# Designing a binder for a Spiroplasma Fur family regulator

## The target and its site

The target is a Fur family transcriptional regulator from Spiroplasma, possibly one domain of the full protein. Proteins of this family typically control genes in response to metal ions. The binder is a 63-residue minibinder that meets the target largely through its strands.

Target sequence: MTLTYEKMVQALKRKGVRLTGARLSIIKVITRKQHVSASAIIKEVESEFGTVNVMSVYNTLDMLLNEHLIFANTFNGKHIIYEVLGDSSIHLKCDLCAKVVHIPESEEQKNLLDEIKTICTSNNLTSNHLKIEAHGMCDTCKKEGKPQVDMTRENKIVDKF

Starting binder sequence: NERVFIVDIRLGGLRISEQPSLEDALKIVEEFKKRSDWSFLAVEYVEGGELITVEPDRRELPQ

Predicted complex (target, then binder):
């Protein structure tokens, strides 16, 4: 489950994070978009709120990363896409077409995640969140006979392959 | 006049370093590439109200 604006602001207040008007504007864009580049954040904040300080955007992104509220997705190899997180994330990548699928929470995945959290605890680590990446070949690429990995291809986050 | 940044991801953390010029940033990025702990590295700068990414490089982190 991803965070709404209200839930993210509440989480940050509970953590004691200072929330300036500039930060709140940036967080509003991030939570509205759910998947967003820094460039898109800058454009949206400037368009909606007038001006934007680029270092404020980066500092807010860094803070959200450190608080484990967003993930920095670099799978496209061209830009960082910042994703709003829940307690865990699973991403599947086709190495041939570069599509990336974010797997939403489900009952099946909860059992898997609980097993991984048990491994963490058995090794004296309390998990704050889990990031899981799977790499492979999607059925479309397999059926169409995609010939090889294209390292220059931009990754694209989609609902399914 | 353009603000230039080196952006890197190390162990899931974001690092931002503002540089005095694109030329300086590109030189320093080549030094950063020698490190073993980054998974994404790029220069980003603002031009005409847009953030432009230059020479992005991505790799799987070494184990």
């Amino acid at each position: 489950m991803t965070l709404t604006y209200e839930k993210m602001v509440q989480a940050l207040k509970r953590k004691g994070v200072r929330l300036t008007g500039a930060r709140l504007s940036i967080i509003k864009v991030i939570t509205r978009k759910q998947h967003v580049s820094a460039s898109a954040i800058i454009k949206e904040v400037e368009s909606e709120f007038g001006t934007v300080n680029v270092m404020s955007v980066y500092n807010t992104l860094d803070m959200l990363l450190n608080e484990h509220l967003i993930f920095a997705n670099t799978f496209n190899g061209k830009h960082i896409i910042y994703e709003v997180l829940g307690d865990s994330s699973i991403h599947l990548k086709c190495d041939l077409c570069a599509k990336v699928v974010h797997i939403p929470e489900s009952e099946e995945q909860k059992n898997l995640l609980d097993e991984i959290k048990t491994i963490c605890t058995s090794n004296n680590l309390t998990s704050n969140h889990l990031k899981i990446e799977a790499h492979g070949m999607c059925d479309t690429c397999k059926k169409e006979g995609k010939p090889q990995v294209d390292m220059t291809r931009e990754n694209k986050i989609v609902d399914k392959f | 006049n353009e603000r230039v940044f080196i952006v890197d991801i190390r162990l899931g953390g974001l690092r931002i370093s503002e540089q005095p010029s694109l030329e300086d940033a590109l030189k320093i990025v080549e030094e950063f590439k020698k490190r073993s702990d980054w998974s994404f590295l790029a220069v980003e700068y603002v031009e005409g109200g847009e953030l432009i990414t230059v020479e992005p490089d991505r790799r799987e982190l070494p184990q």

The site combines several surfaces. One target helix offers A38, S39, I42 and K43. A second helical region runs from V54 through Y58 to L65 and is mostly greasy, with D62 as a charged exception. Beyond it lie A72 and the loop from T74 to I80, which is rich in polar groups and carries K78 and H79. K93 adds positive charge nearby.

Everything below, structures and outcomes alike, is computed; nothing was measured. The starting design served as the first baseline, and a mutant replaced it only when predicted to bind better.

## The I80 edge and the K78–H79 loop

The first mutant carried I9L + F40Y. In the baseline, I9 on strand 1 rested against the target's I80, while F40 on strand 3 covered T74, K78, H79 and I80. With both substitutions, the binder's predicted grip on the target was greatly loosened, and the baseline stayed. The model did not settle on a binding arrangement, so there were no new contacts to read. Both changes are mild in size and greasiness, and the old contacts do not explain so large a loss.

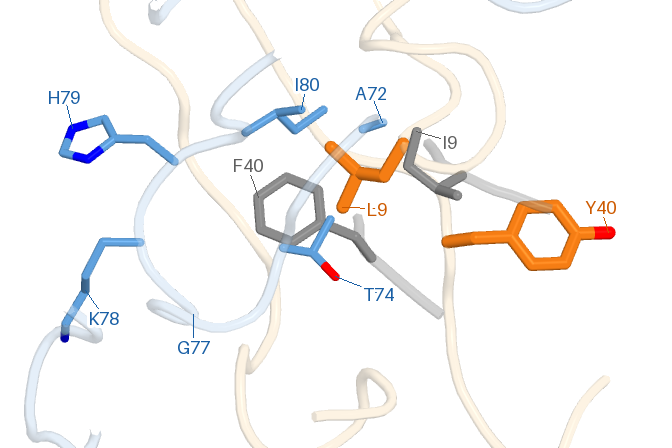
Close-up of I9L and F40Y laid onto the earlier design's pose, with old side chains in gray, new ones in orange and target residues A72, T74, G77, K78, H79 and I80 in blue. These views use one predicted model apiece and draw its polar contacts as dashes; the description keeps to bonds found in a majority of the models.

The next mutant kept that pair and added E50K, giving I9L + F40Y + E50K on the same baseline. E50, on strand 4, formed a salt bridge with the target's K43. Placed in the baseline, the trio shifted predicted binding strongly in the unfavorable direction, and it was not carried forward. Again no dependable placement emerged. Lysine would set positive charge against K43, a likely handicap, but the other two substitutions had already failed without it, so this mutant cannot show what E50K does.

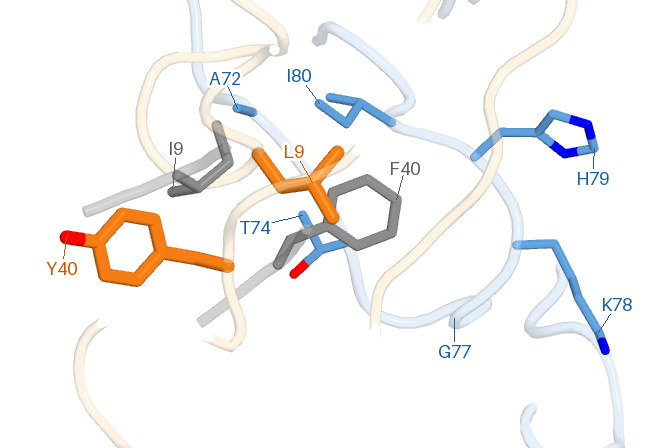
Close-up of I9L and F40Y from the triple mutant, laid onto the earlier design's pose, with target residues A72, T74, G77, K78, H79 and I80.

L14K + P56K came next. L14 on strand 2 sat against the target's D62 and L65, and P56, in a loop, lay against K78. The binding call was much weakened relative to the baseline, which was retained. No trustworthy contacts could be assigned to either lysine. A plausible contributor is P56K, which would bring a second positive charge toward K78, though the pair was never separated.

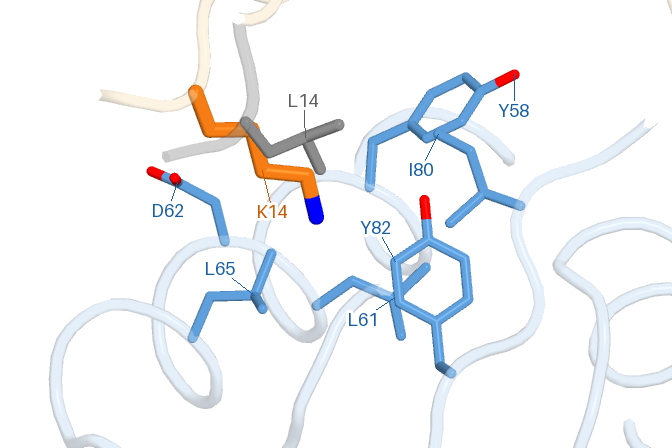
Close-up of L14K laid onto the earlier design's pose, with target residues Y58, L61, D62, L65, I80 and Y82.

## The A38–K43 helix and Y58

The following mutant joined E44S + L51F + R58I. E44 on strand 3 hydrogen-bonded to the target's Y58. L51 on strand 4 nestled against A38, S39 and I42, and its backbone hydrogen-bonded to S39. R58 on strand 5 covered T74, F75 and G77, and its side chain hydrogen-bonded to the backbone of T74, despite lying near the like-charged K93. Against the baseline, the mutant was predicted to be far weaker, and the baseline stood. Its pose was too uncertain to show new contacts. Isoleucine cannot make arginine's side-chain hydrogen bond, which may be part of the cost.

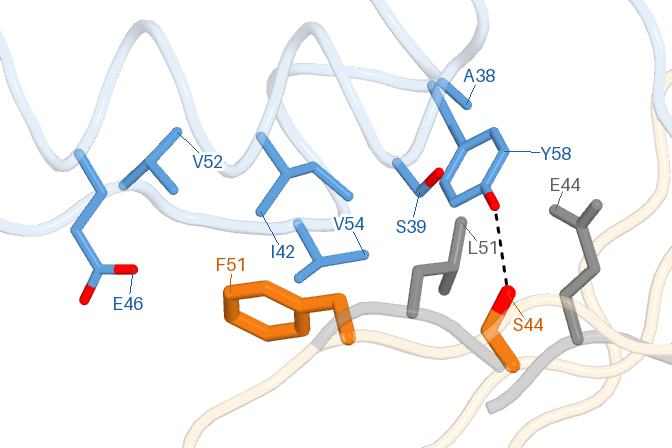
Close-up of L51F and E44S, with target residues A38, S39, I42, E46, V52, V54 and Y58.

F5I + G49S was then tried. F5 on strand 1 lay across V54, M55 and Y58 of the target; G49, in a loop, made only slight contact with the target's I42, K43 and E46. Modelled in complex with the target, this mutant was seemingly a much weaker binder, and the baseline remained. No reliable interface was returned. Isoleucine lacks the aromatic ring that covered this patch, a possible reason, although G49S changed at the same time.

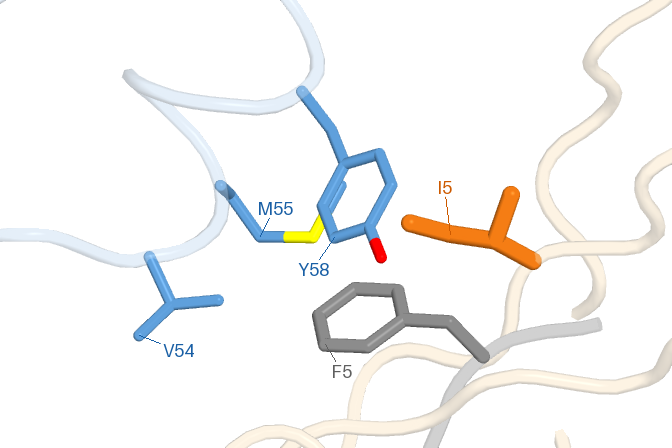
Close-up of F5I, with target residues V54, M55 and Y58.

The next mutant was L51Q + E60L. L51 held the same place against A38, S39 and I42, while E60, in a loop near the binder's end, only grazed the target's H135. The binder's predicted hold was greatly loosened, so neither substitution was kept. The modelled position was again unsettled. Glutamine would put a polar group against the greasy side chains of A38 and I42, which probably suits them poorly; the share owed to E60L is unknown.

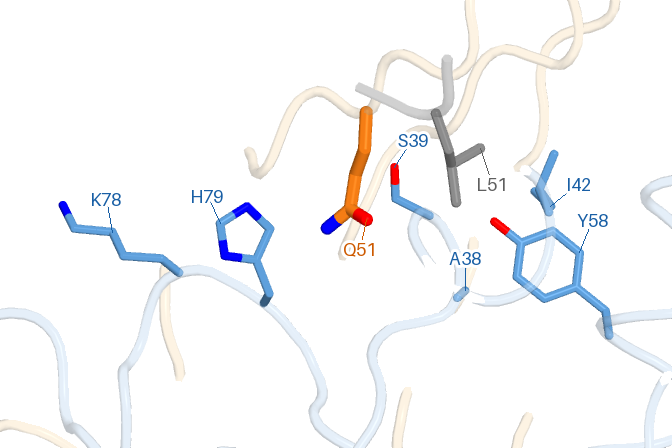
Close-up of L51Q laid onto the earlier design's pose, with target residues A38, S39, I42, Y58, K78 and H79.

## Strand 2, Y58 and the T74–G77 loop

I16F + E60D followed. I16 on strand 2 touched M55 and Y58, and E60 still had only its slight contact with H135. Together the substitutions left predicted binding about where it was, and the baseline was not replaced. F16 kept M55 and Y58 and added N59, but L14 lost its contact with L65 and D60 had no steady partner. The larger aromatic ring appears to have been accommodated, with gains and losses roughly offsetting.

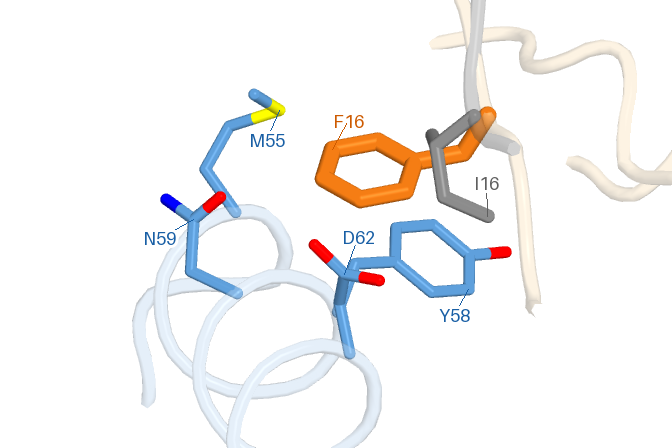
Close-up of I16F, with target residues M55, Y58, N59 and D62.

The next mutant, E44R + E50R + P56E, changed charge at three points. E44 supplied the hydrogen bond to Y58, E50 the salt bridge to K43, and P56 the contact with K78. The binding call was much weakened relative to the baseline, which stayed in place. None of the new side chains had a dependable position. E50R would replace an attraction to K43 with a repulsion, a likely part of the trouble, but the three changes cannot be told apart.

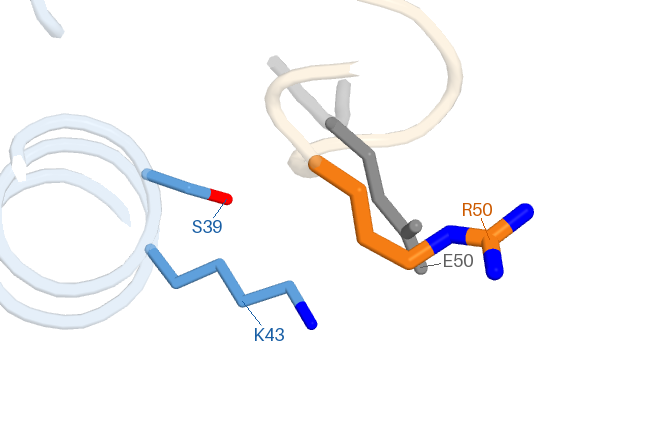
Close-up of E50R laid onto the earlier design's pose, with target residues S39 and K43.

I16M + E44D + R58E came after it. I16 met M55 and Y58, E44 hydrogen-bonded to Y58, and R58 held the T74–G77 loop near K93. Against the baseline, this mutant was predicted to be far weaker, and it was dropped. No firm set of contacts replaced the old ones. Glutamate at position 58 might have been expected to favor K93, yet any such attraction did not rescue the combination; losing arginine's hydrogen bond to T74 may matter more.

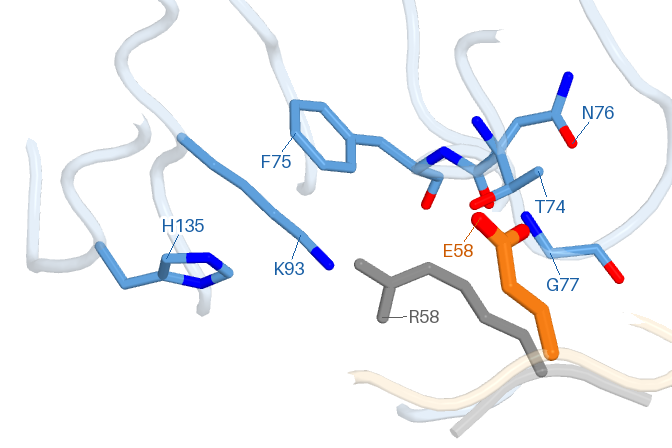
Close-up of R58E laid onto the earlier design's pose, with target residues T74, F75, N76, G77, K93 and H135.

F5L + R58Y tested the same two areas with other side chains. F5 covered V54, M55 and Y58, while R58 reached T74, F75 and G77. In the modelled complex, the mutant was seemingly a much weaker binder, and the baseline held. The contacts could not be resolved. Leucine is greasy but not aromatic, and the lost ring may have hurt, as it may have with F5I; R58Y also removed arginine's charge, so the blame stays shared.

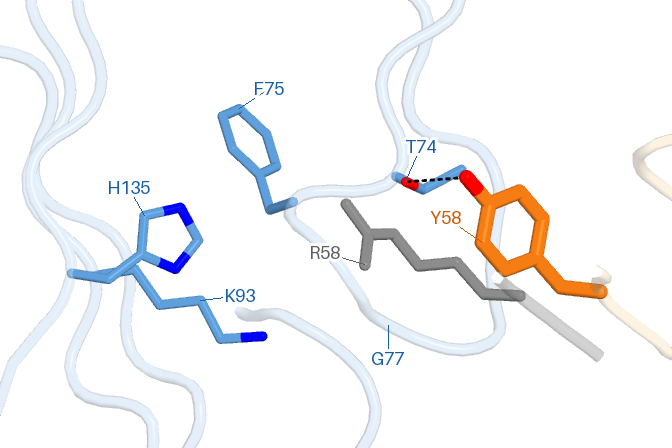
Close-up of R58Y, with target residues T74, F75, G77, K93 and H135.

## Strand 1 beside A72 and I80

The next mutant was D8N + I9L + F40Y, again built on the starting design. D8 on strand 1 had no steady contact with the target, I9 touched I80, and F40 covered T74, K78, H79 and I80. The binder's predicted grip was tightened, and this mutant became the new baseline.

L9 now touched A72 as well as I80. Y40 kept T74, H79 and I80 and hydrogen-bonded to the backbone of K78, an interaction phenylalanine's side chain cannot offer. Elsewhere, the backbone of L14 hydrogen-bonded to D62, T53 hydrogen-bonded to H79, and R58 met N76. In exchange, L14 left L65, and R58 lost F75 and its hydrogen bond to T74.

I9L + F40Y had fared far worse without D8N, so within this trio D8N made the predicted difference. Its contacts do not say why: N8 touched the target no more steadily than D8 had.

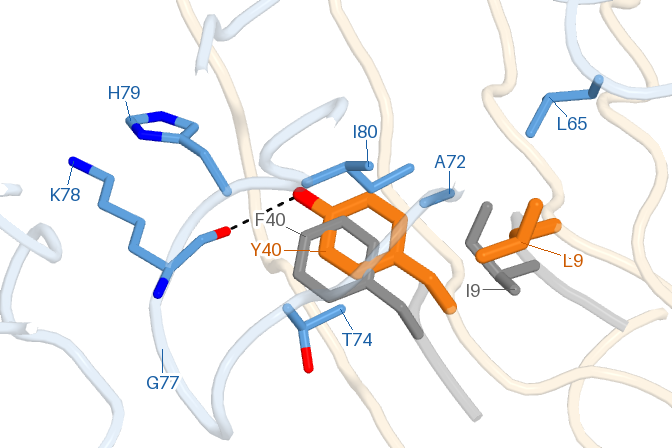
Close-up of I9L and F40Y, with target residues L65, A72, T74, G77, K78, H79 and I80.

## The V54 corner and N53

V46T + E47K was made on that new baseline. V46 on strand 3 lay against the target's V54, and its neighbor E47 had no steady contact. Placed in the baseline, the pair shifted predicted binding favorably, and both substitutions were carried forward.

T46 kept only a light touch on V54, and K47 still reached nothing steadily. The gains lay elsewhere: R3 hydrogen-bonded to N53, E50 lay against K43, and L51's backbone hydrogen-bonded to S39. T53 gave up its hydrogen bond to H79, and R58 lost N76 and a hydrogen bond to G77's backbone. The direct contacts of the two new side chains do not account for the improvement, and neither was tested alone.

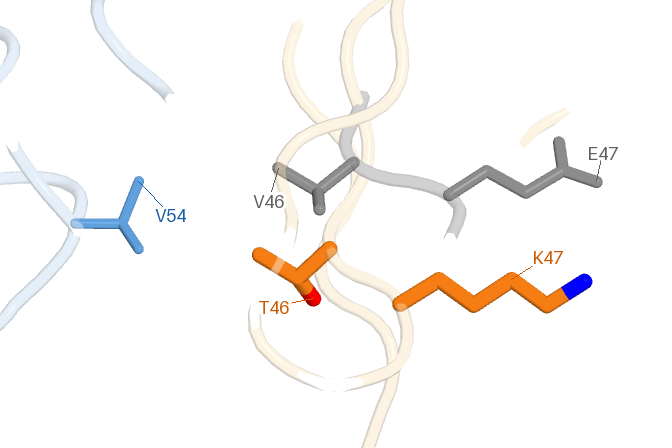
Close-up of V46T and E47K, with target residue V54.

R3L + Y40T + E44D was built on this updated baseline. R3 on strand 1 hydrogen-bonded to N53, Y40 covered T74, K78, H79 and I80 while hydrogen-bonding to K78's backbone, and E44 hydrogen-bonded to Y58. The binding call was much weakened relative to the baseline, which was kept. No settled pose showed where the new residues went. Threonine is far smaller than tyrosine and has no ring to cover the loop, so Y40T may have contributed, alongside two other changes.

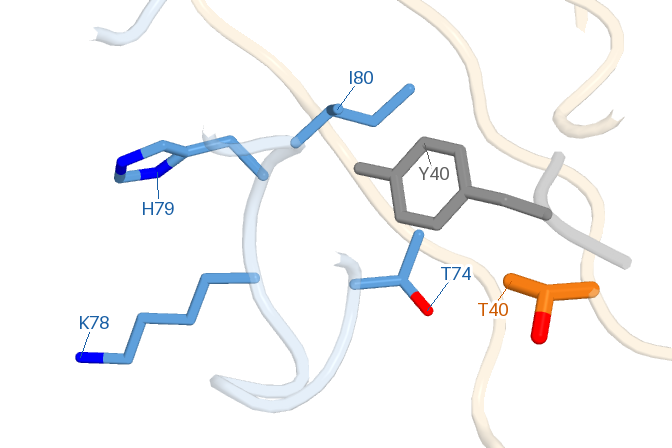
Close-up of Y40T laid onto the earlier design's pose, with target residues T74, K78, H79 and I80.

## The loops near G77–K78 and N155

L9F + P56L + E60D came next. L9 touched A72 and I80, and P56 lay against G77 and K78. E60, which in this baseline had moved beyond its early slight contact, hydrogen-bonded to N155 and to that residue's backbone. Against the baseline, the mutant was predicted to be far weaker, and it was set aside. The new contacts were unreadable. Aspartate is shorter than glutamate and may reach N155 less well, but the bulkier F9 and the altered loop residue are equally open suspects.

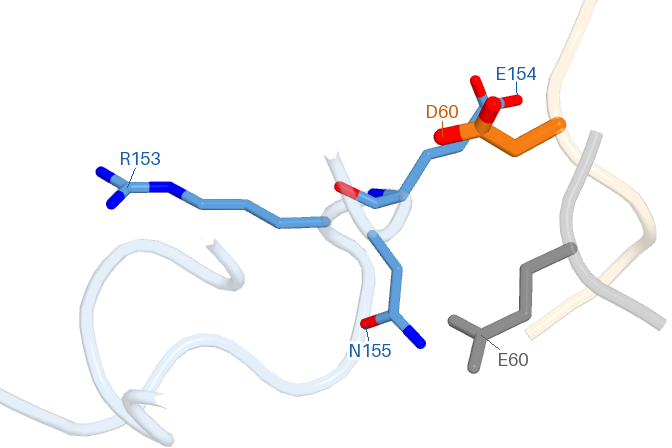
Close-up of E60D laid onto the earlier design's pose, with target residues R153, E154 and N155.

Next, F5Y + E50H + L51F changed three residues over the two target helices. F5 covered V54, M55 and Y58; E50 formed its salt bridge with K43; and L51 touched A38, S39, I42 and Y58, with its backbone hydrogen-bonded to S39. The modelled complex was seemingly that of a much weaker binder, and the baseline stayed. The prediction offered no stable contacts. Histidine lacks glutamate's negative charge and so cannot replace its pairing with K43, one likely cost among three changes.

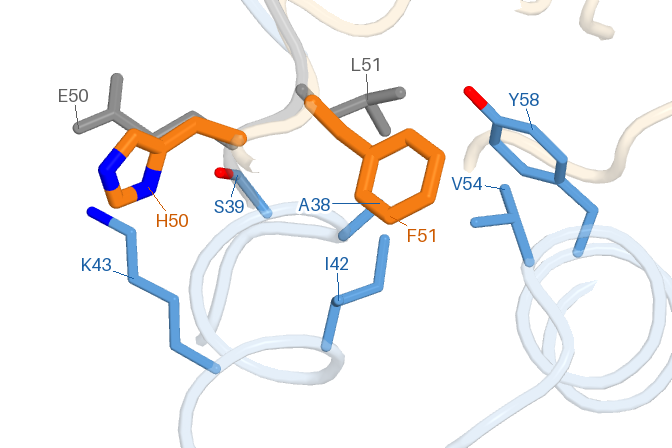
Close-up of L51F and E50H laid onto the earlier design's pose, with target residues A38, S39, I42, K43, V54 and Y58.

E50R + P56E + L61P was then made. E50 paired with K43, P56 lay against G77 and K78, and L61, in a loop, had no steady contact. The binder's predicted grip was greatly loosened, and the baseline was unchanged. Here the contacts could be read: R50, E56 and P61 all lacked steady partners, and F5 lost Y58, while T53 gained a hydrogen bond to H79. Like charges at R50 and K43 probably explain the lost pairing. E56, though opposite in charge to K78, formed no lasting contact with it.

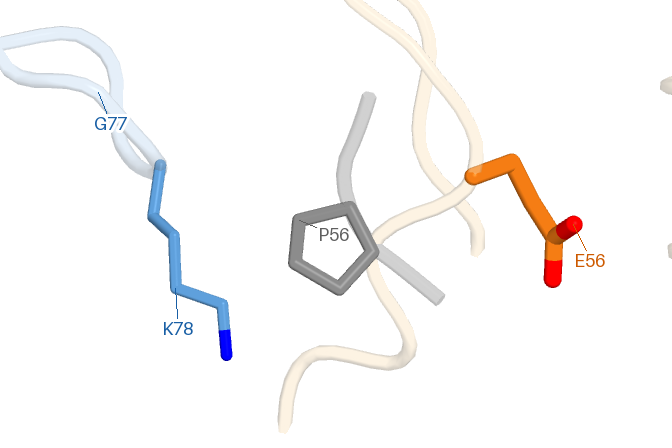
Close-up of P56E, with target residues G77 and K78.

The overall best was therefore the starting design with D8N + I9L + F40Y + V46T + E47K, predicted to bind far better than the start.

Final binder sequence: NERVFIVNLRLGGLRISEQPSLEDALKIVEEFKKRSDWSYLAVEYTKGGELITVEPDRRELPQ

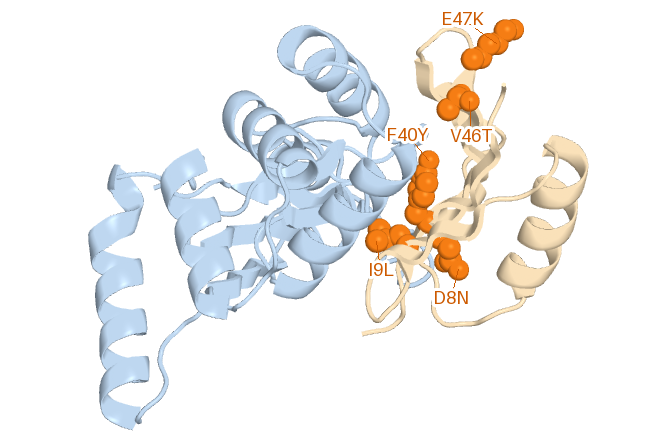
The whole final complex, with the target in pale blue, the binder in pale orange and the side chains that differ from the start as orange spheres.

## What this target wants from a binder

The predictions favor a greasy center with well-placed polar contacts around it. Over V54, M55 and Y58, they favor phenylalanine at binder position 5; mutants with isoleucine, leucine or tyrosine there all fared far worse, though always with other changes. Position 16 appears more forgiving, since phenylalanine was tolerated there in place of isoleucine. Against A38, S39 and I42, leucine at position 51 is the safest choice: the combinations bringing phenylalanine or glutamine failed.

Near A72 and I80, leucine at position 9 worked together with D8N and F40Y. At position 40, a large aromatic residue is favored, and tyrosine can also hydrogen-bond to K78's backbone. D8N deserves to travel with that pair, even though its benefit is unexplained.

Among the polar positions, glutamate at 50 suits K43, and positive replacements are best avoided. Glutamate at 44 serves Y58, and arginine at 58 serves the T74 loop; every mutant that changed either fared far worse, always in combination. Proline at 56 is likewise best left alone, and glutamate at 60 is worth keeping where it reaches N155. V46T + E47K should be kept as a pair until each is tested alone, the most useful next step for any substitution here whose effect is still shared.